# An antibody Fv against a Chitinophaga DUF3006 protein

A glutamate flanked by two arginines marks a helix in the target, a DUF3006 domain-containing protein from Chitinophaga. The antibody site spans this helix, neighboring strands and both ends of the chain. All structures and outcomes here come from computer prediction, not from experiment.

Target sequence: MEQFTLDFDLDGKGYIVVVTPQTMPDGTIYNARLEDLDIRFLPAEDGSLLPVSTTGADPRLLNAIATRILERVNAKNRGKDMGSIP

Starting Fv: VH: EVQLVESGGGVVQPGGSLRLSCAASGFLSRDNRVHWVRQAPGKGLEWVSVITSRGKKKYYADSVKGRFSISRDDSKNSLYLQMNSLRTEDTALYYCAKEALFRYGGVRYPLEVMDVWGQGTTVTVSS VL: QSVLTQPPSASGTPGQRVTISCSGSSSNIGSSDVNWYQQLPGTAPKLLIYSNNKRPSGVPDRFSGSKSGTSASLAISGLQSEDEADYYCAAMDNSMRWVFGGGTKLTVL

Backbone model:
């Protein structure tokens, strides 16, 4: 259960997100921490991530985080060495 | 070839200031997280600061917070560490180091580990 | 004091296996990947192990890493004289800060 970070821009604002995976018997939950938000992402049956406990959060930000979590996780699952450190 | 070259070290009295430079080549510093790490004589490594991609966020060790400021100049592909109110315990060899990243789906992802280091620049703070 | 705890020294003879421990907390090693750096005398640190147990290209497979709970270990098998160096563990913490161990000076007897 190793945390990782996302570092991206949305509408000209920069975001740093610390993501902490939490492995459960029925799937992995992703806890995302921003400076003023804590967001939990649950796995859905279609392979997407569903944000919960998100009152007032911008839906575009939630989608950007969910997409990047999946891409980061898929890259890790596809290759054990990640290929980026020669 | 990916390289980092530090400069700007020197001898300064306590309370003085120095600005360190880190020239990057072989990669775009604006697309990467770049760190400063220091090593006092005969001692271990101590993390100092990081600037994130495009300079959106900056983070500092508690020992330097409020005294040091990290910055980036994209036009010169260079990083800087402004060091103010220097103390004798700031005496060290200062490295800049690039954080590793990988690409997936056209997006760059940091790996939270420093894969390329410069050779360092020496700062001596003494009366 | 360093945030991560390592033994200050280790030693072995050529061909032996040595291990270097690294102890942290739930806010660093317990939550993040552990990385290891090798520092040969008079040189800059070099990445040795990343993501707990992975080797960059060019690092021999006699170097291996592991992590359990809030502790990590670097193992060097088939010890060689050129392995004489300082070794540092490192991790990101929960606050976007990086923490290092105090370093272990490995002597090859």
């Amino acid at each position: 259960m190793e945390q990782f970070t996302l570092d991206f821009d949305l509408d000209g604002k920069g975001y740093i997100v610390v993501v902490t995976p939490q492995t459960m018997p029925d799937g992995t939950i992703y806890n995302a921490r921003l400076e003023d938000l804590d967001i939990r992402f649950l796995p859905a049956e279609d392979g997407s991530l569903l944000p919960v406990s998100t009152t007032g959060a911008d839906p575009r930000l939630l989608n950007a985080i969910a997409t990047r979590i999946l891409e980061r996780v898929n890259a890790k699952n596809r290759g054990k060495d990640m290929g980026s450190i020669p | 070839e990916v390289q980092l070259v530090e400069s700007g070290g020197g001898v300064v009295q306590p309370g003085g200031s120095l600005r360190l430079s880190c020239a990057a080549s072989g990669f775009l510093s604006r697309d990467n997280r770049v760190h400063w790490v220091r090593q006092a004589p005969g001692k271990g490594l101590e993390w100092v600061s990081v600037i994130t991609s495009r300079g959106k966020k900056k983070y500092y060790a508690d020992s330097v917070k409020g005294r040091f400021s990290i910055s980036r100049d994209d036009s010169k592909n260079s990083l800087y560490l402004q060091m103010n109110s220097l103390r004798t315990e700031d005496t060290a060899l200062y490295y800049c180091a690039k954080e590793a990243l990988f690409r997936y789906g056209g997006v760059r992802y940091p790996l939270e580990v420093m894969d390329v280091w410069g050779q360092g620049t020496t700062v001596t703070v003494s009366s | 004091q360093s945030v991560l705890t390592q033994p200050p020294s280790a030693s072995g003879t050529p061909g032996q296996r040595v291990t270097i421990s690294c102890s942290g907390s739930s806010s660093n090693i317990g939550s993040s990947d552990v990385n290891w750096y090798q520092q040969l005398p008079g040189t800059a640190p070099k990445l040795l192990i990343y993501s707990n147990n992975k080797r960059p290209s060019g690092v021999p497979d006699r170097f291996s890493g592991s992590k359990s709970g809030t502790s990590a270990s670097l193992a060097i098998s088939g010890l060689q004289s050129e392995d004489e160096a300082d070794y540092y563990c490192a991790a990101m913490d929960n606050s976007m800060r990086w923490v290092f161990g105090g370093g272990t000076k490995l002597t090859v007897l």

Numbering is sequential along each chain, and antibody residues are marked heavy or light. Each mutant is made from, and compared with, the best design so far, called the incumbent.

## The N-terminus and the helix

The first mutant combines light S32N and D33G in CDR-L1. The serine hydrogen-bonds to target Q3, and the aspartate lies against target E2 despite their like charges. The pair is expected to reduce affinity, and the mutant cannot be placed reliably. Any relief of repulsion may be outweighed by disturbing the Q3 bond or loosening the loop with glycine.

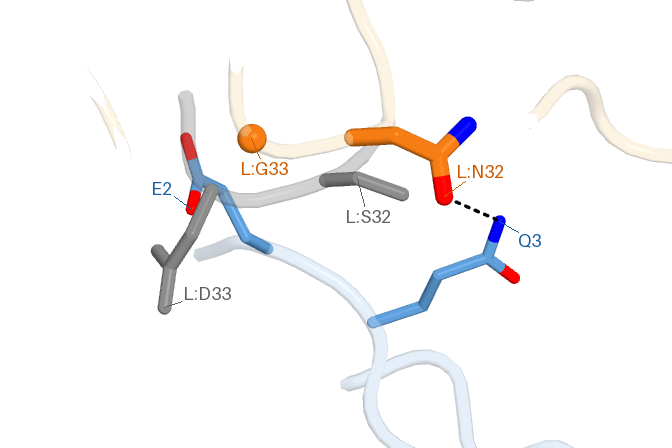
Light S32N and D33G near target E2 and Q3, with old side chains gray, new ones orange and target residues blue. Each close-up shows one of several predicted models, with close polar atoms joined by dashes; some don't hold up in repeat predictions, and the text doesn't count them.

Heavy Y109D and L111K alter CDR-H3. Y109 lies across target R68, E71 and R72 and hydrogen-bonds to E71, while L111 grazes target R72 and I85. Affinity is expected to fall, and no dependable binding mode emerges. Aspartate might seem suited to the arginines, but it gives up the ring's broad surface and could repel E71.

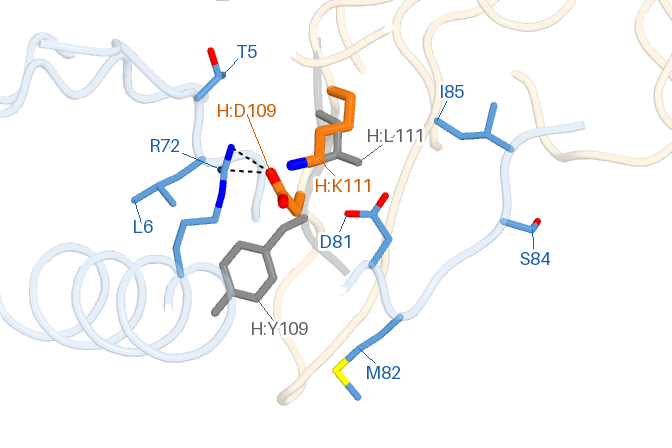
Heavy Y109D and L111K, with target residues including R72, M82 and I85.

Light S31R and S32T change two neighbors of target Q3. S31 touches it and makes a backbone-to-backbone hydrogen bond, and S32 also bonds to it. These mutations are expected to reduce affinity. The mutant's placement is uncertain, but larger side chains may crowd this close approach.

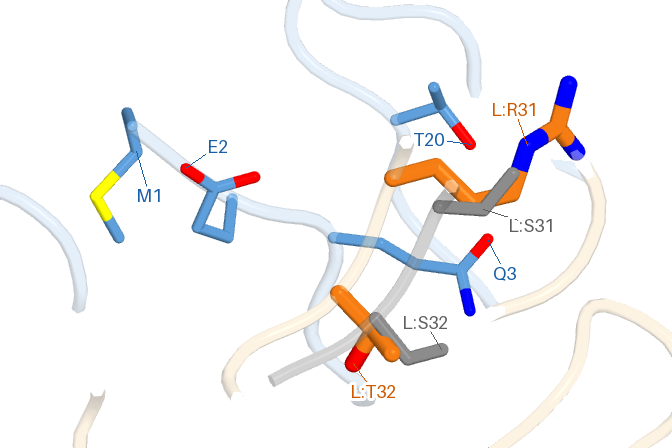
Light S31R and S32T beside target M1, E2, Q3 and T20.

## The strands and the chain ends

Heavy T52S and E112D each remove a carbon. T52, in CDR-H2, touches target I16. E112, in CDR-H3, contacts target F4, hydrogen-bonds to the side chain and backbone of T5, and forms a salt bridge with R72. The mutant is expected to enhance affinity and becomes the incumbent.

S52 still meets I16, and D112 keeps the T5 bonds while giving up F4 and R72. Heavy R33 and R54 gain contact with target D7 and D9, respectively, and light N94 loses a bond to target Q3. Shorter side chains may let the strand settle closer, though neither mutation can be credited alone.

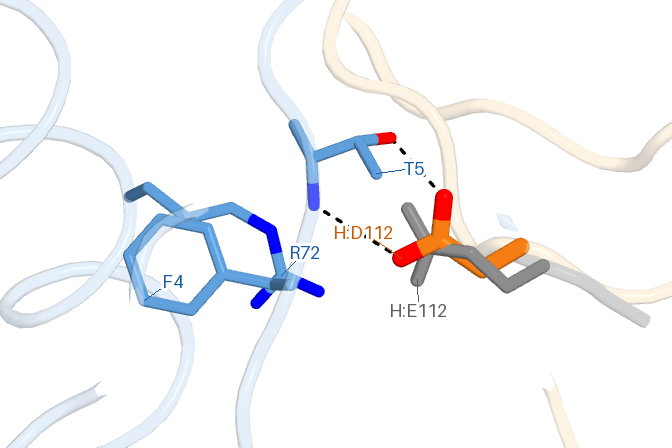
Heavy E112D with target F4, T5 and R72.

Next come light D33Y and S57K. In the incumbent, D33 sits against target E2 and pairs with K76, while S57, in CDR-L2, touches target P86 and bonds backbone to backbone with I85. Predicted affinity is essentially unchanged, so the incumbent stays. Y33 still touches E2, K57 keeps the serine's contacts, and CDR-H3 gains contacts with target R72, K80 and M82. Removing the repulsion also removes the K76 salt bridge, and these effects may cancel.

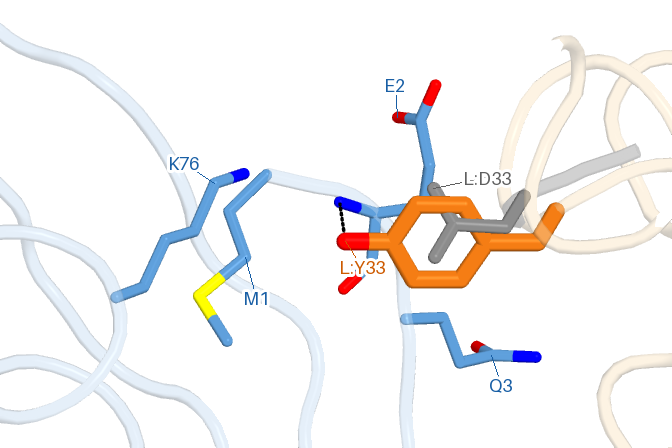
Light D33Y with target M1, E2, Q3 and K76.

Heavy K56R and D112V are combined with light P56Y. The lysine touches target G14 and bonds to the backbone of G12, the aspartate holds target T5, and the proline rests on target I85. The set is expected to reduce affinity sharply, leaving no trustworthy model of the complex. Valine's side chain cannot hydrogen-bond to T5, which is one plausible cause.

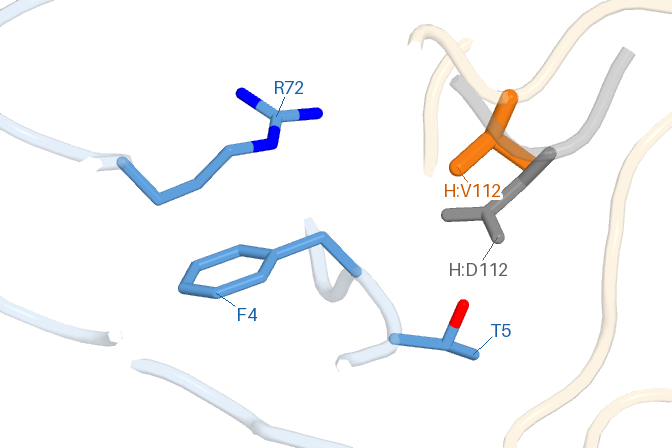
Heavy D112V, overlaid on the earlier design's pose, with target F4, T5 and R72.

## The heavy loops along the helix and strand

In heavy S53G, R103Y and V107R, the serine bonds to target D7 through both backbone and side chain. R103 only brushes target M82, and V107 does the same to R68 and E71. Together they are expected to enhance affinity greatly, and this mutant takes over as incumbent.

R107 forms a salt bridge with E71 and lies against R68 despite the like charge. G53 keeps the backbone bond to D7, Y103 has no lasting target contact, and heavy R33 loses its packing against D7. The new salt bridge is the most visible explanation, but it is not tested separately.

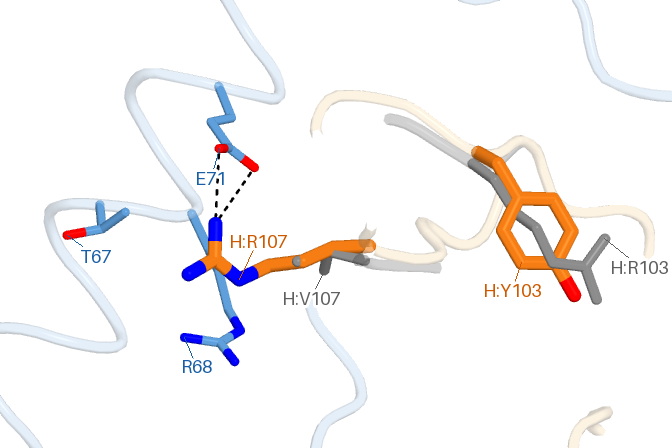
Heavy V107R and R103Y, with target T67, R68 and E71.

Heavy Y109E is paired with light N94Y. Y109 now reaches target L6 as well as the helix, and N94, in CDR-L3, hydrogen-bonds to target Q3 and, through its backbone, to target R33. A large drop in affinity is expected, and the model finds no convincing arrangement. As with aspartate, an acid near E71 is probably a poor substitute for the ring.

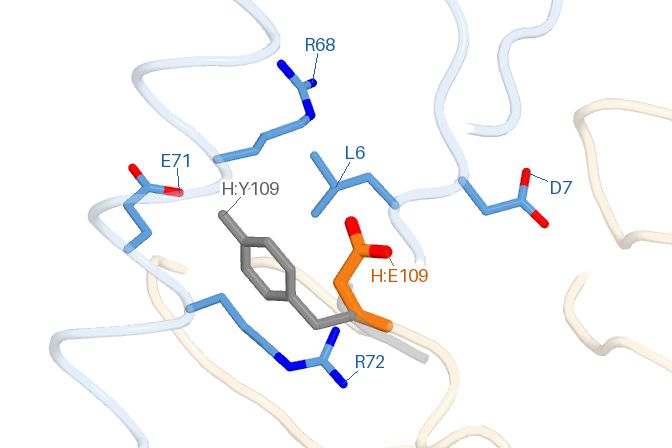
Heavy Y109E with target L6, D7, R68, E71 and R72.

Heavy G53R and L111M join the light framework mutation Y50R. The glycine's backbone bonds to target D7, the leucine touches target G83, and the tyrosine lies against target M82 and I85. This mutant is expected to reduce affinity substantially.

Its contacts look attractive: R53 adds packing against D7, M111 reaches M82, R50 forms a salt bridge with target D81, and heavy Y104 meets target N74. However, the tyrosine's hydrophobic contacts disappear, and heavy P110 leaves target T5. An exposed salt bridge may be poor compensation for covering the nonpolar tail.

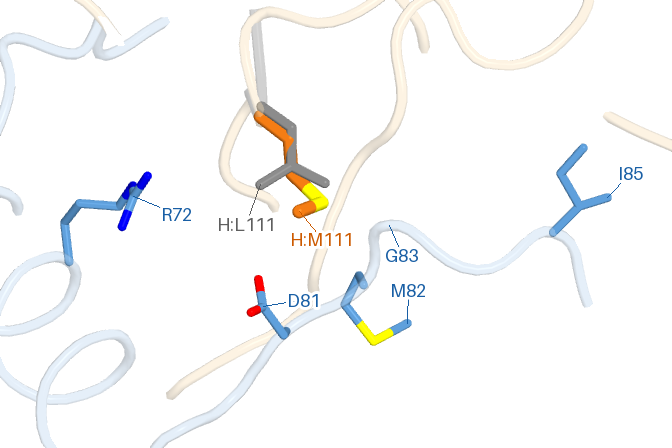
Heavy L111M with target R72, D81, M82, G83 and I85.

Heavy R54W, Y104H and Y109K replace an arginine that skims target D9, a tyrosine against target E71, A75 and K80, and the tyrosine spanning L6 and the helix. Expected affinity falls steeply, with no clear docking position. Lysine could complement E71, but it would also face R68 and R72, and both tyrosine replacements sacrifice aromatic surface.

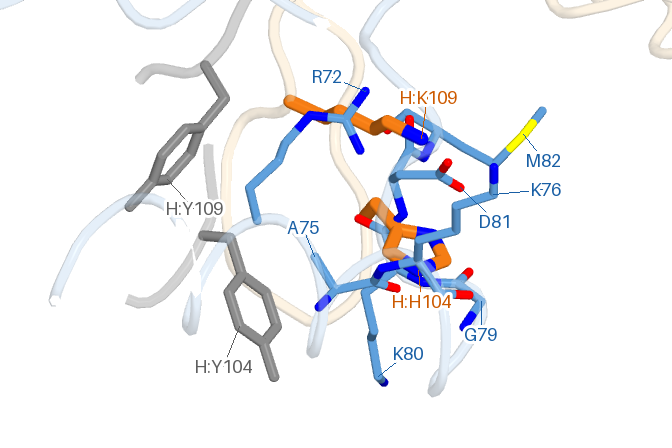
Heavy Y109K and Y104H, overlaid on the earlier design's pose, with target residues including R72, A75 and K80.

Heavy F102L and P110Q come with light N94E. F102 contacts target R72, A75 and D81, P110 rests on target T5 and D7, and N94 bonds to target Q3 and R33. The combination is expected to reduce affinity.

L102 retains only A75, and E94 only the backbone bond to R33. Q110 leaves T5 but hydrogen-bonds to D7 and R72. Elsewhere, heavy Y104 reaches target N74 and R78, and light M96 reaches T5. These gains may not repay the loss of phenylalanine's surface and proline's rigidity.

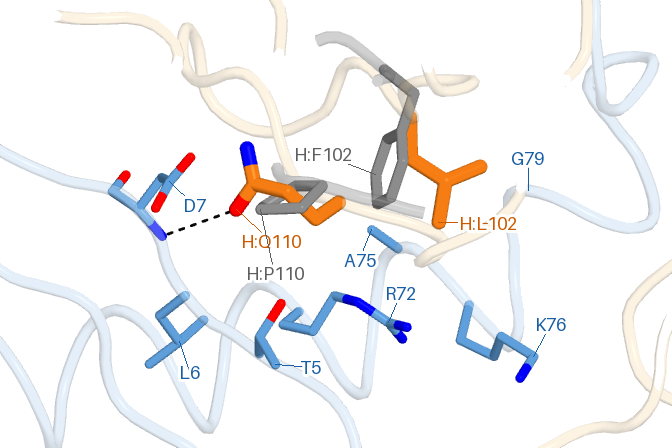
Heavy F102L and P110Q, with target residues including T5, D7, R72 and A75.

## The C-terminal tail and the CDR-H3 surface

Heavy G105M and light S57K change residues at the margins: the glycine hardly reaches target E71, and the serine now only skirts target I85 and P86. The mutant is expected to enhance affinity and replaces the incumbent. M105 settles against E71, and K57 against P86. Both plausibly add contact surface. Since S57K made no net difference alongside D33Y, methionine may matter more, but the backgrounds differ.

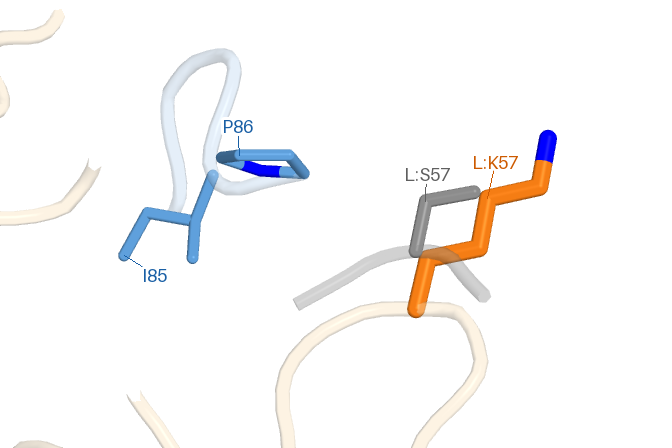
Light S57K beside target I85 and P86.

Heavy Y109F and L111V are tried with light S31F. Y109 covers the helix and bonds to target E71, L111 now touches target D81 and I85, and S31 sits against target Q3. The changes are expected to reduce affinity markedly, and the complex is too uncertain to inspect. Phenylalanine keeps the ring but cannot bond to E71, so the hydroxyl may matter. A shorter residue at 111 or crowding at Q3 could also be responsible.

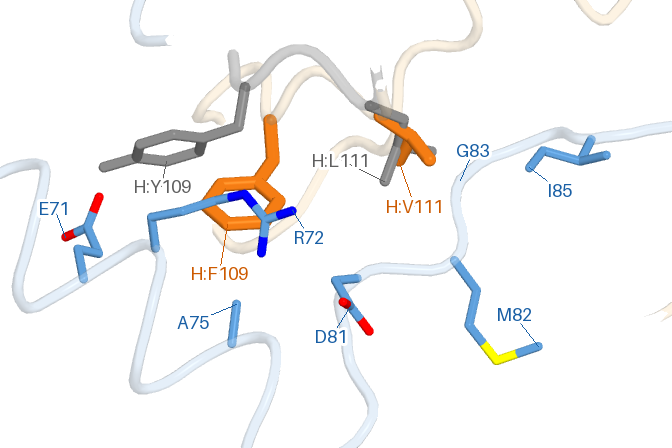
Heavy Y109F and L111V, overlaid on the earlier design's pose, with target residues including E71, R72, D81 and I85.

Heavy R33Y, in CDR-H1, and R108Y, in CDR-H3, replace arginines that form salt bridges with target D7. Heavy R33 also hydrogen-bonds to target T5. A severe loss of affinity is expected, and no binding geometry is well supported. The likely reason is that D7 loses its positive partners.

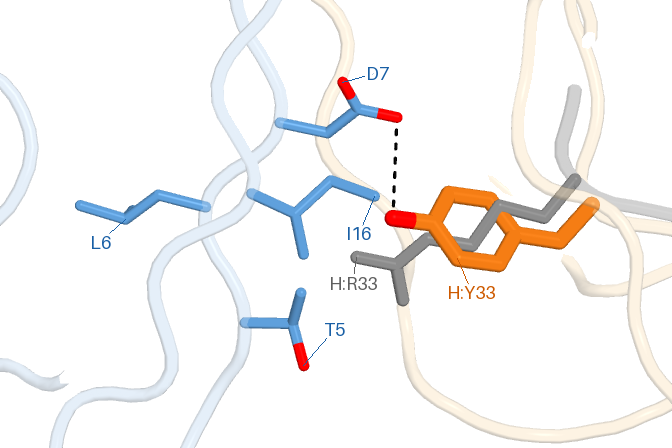
Heavy R33Y with target T5, L6, D7 and I16.

Heavy R108K and D112W, with light N94Q, alter the salt bridge to target D7, the hydrogen bonds to T5 and a backbone bond to target R33, respectively. This mutant is expected to reduce affinity greatly and has no settled position on the target. Lysine and glutamine are conservative choices, so suspicion falls on tryptophan, which is bulky and, like valine, lacks the carboxylate that holds T5.

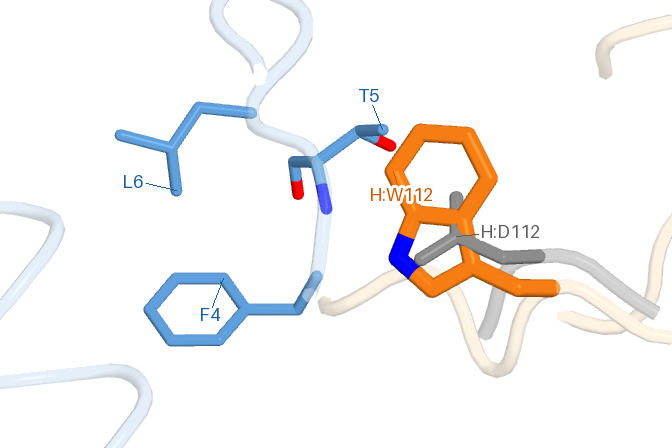
Heavy D112W, overlaid on the earlier design's pose, with target F4, T5 and L6.

Heavy Y104G and Y109D remove two rings from CDR-H3. Y104 lies against target E71, A75 and K80 and now hydrogen-bonds to N74 and R78, while Y109 keeps its contacts with L6 and the helix. Affinity is expected to drop heavily, and the Fv cannot be positioned with confidence. Much of the surface that fits the helix is probably gone.

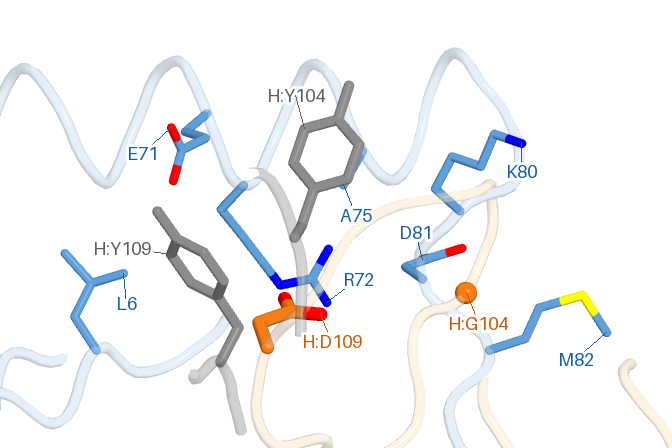
Heavy Y109D and Y104G, overlaid on the earlier design's pose, with target residues including L6, E71, R72 and A75.

## The whole interface

The best design carries heavy T52S, S53G, R103Y, G105M, V107R and E112D, plus light S57K. Its interface is modelled with confidence, and it is expected to enhance affinity greatly over the starting Fv.

Best design: VH: EVQLVESGGGVVQPGGSLRLSCAASGFLSRDNRVHWVRQAPGKGLEWVSVISGRGKKKYYADSVKGRFSISRDDSKNSLYLQMNSLRTEDTALYYCAKEALFYYMGRRYPLDVMDVWGQGTTVTVSS VL: QSVLTQPPSASGTPGQRVTISCSGSSSNIGSSDVNWYQQLPGTAPKLLIYSNNKRPKGVPDRFSGSKSGTSASLAISGLQSEDEADYYCAAMDNSMRWVFGGGTKLTVL

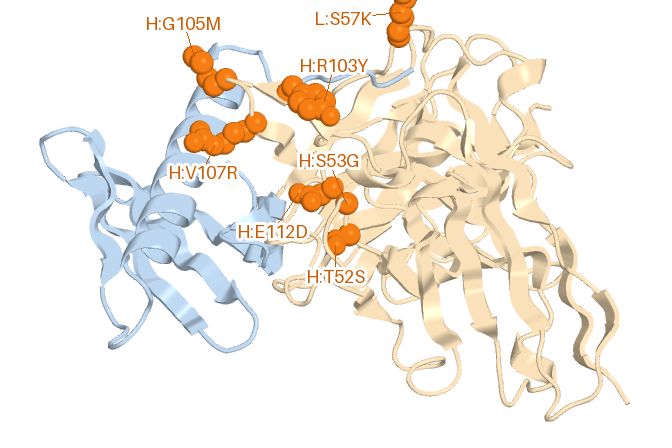
The final complex, with the target pale blue, the binder pale orange and side chains that differ from the start as orange spheres.

Because mutations come in groups, preferences at single positions are inferences. On the helix, the predictions favor aromatic residues at heavy F102, Y104 and Y109, with heavy R107 pairing with target E71 and heavy M105 resting against it. Along the strand, they favor a short acid at heavy 112 for target T5, arginines at heavy 33 and 108 for target D7, and small residues at heavy 52 and 53. At the chain ends, they favor serines at light 31 and 32 beside target Q3, and nonpolar cover for target I85 from light Y50, light P56 and heavy L111.

They disfavor charged replacements for heavy Y109, hydrophobic residues at heavy 112, bulk beside target Q3, and trading an aromatic contact on the tail for a salt bridge.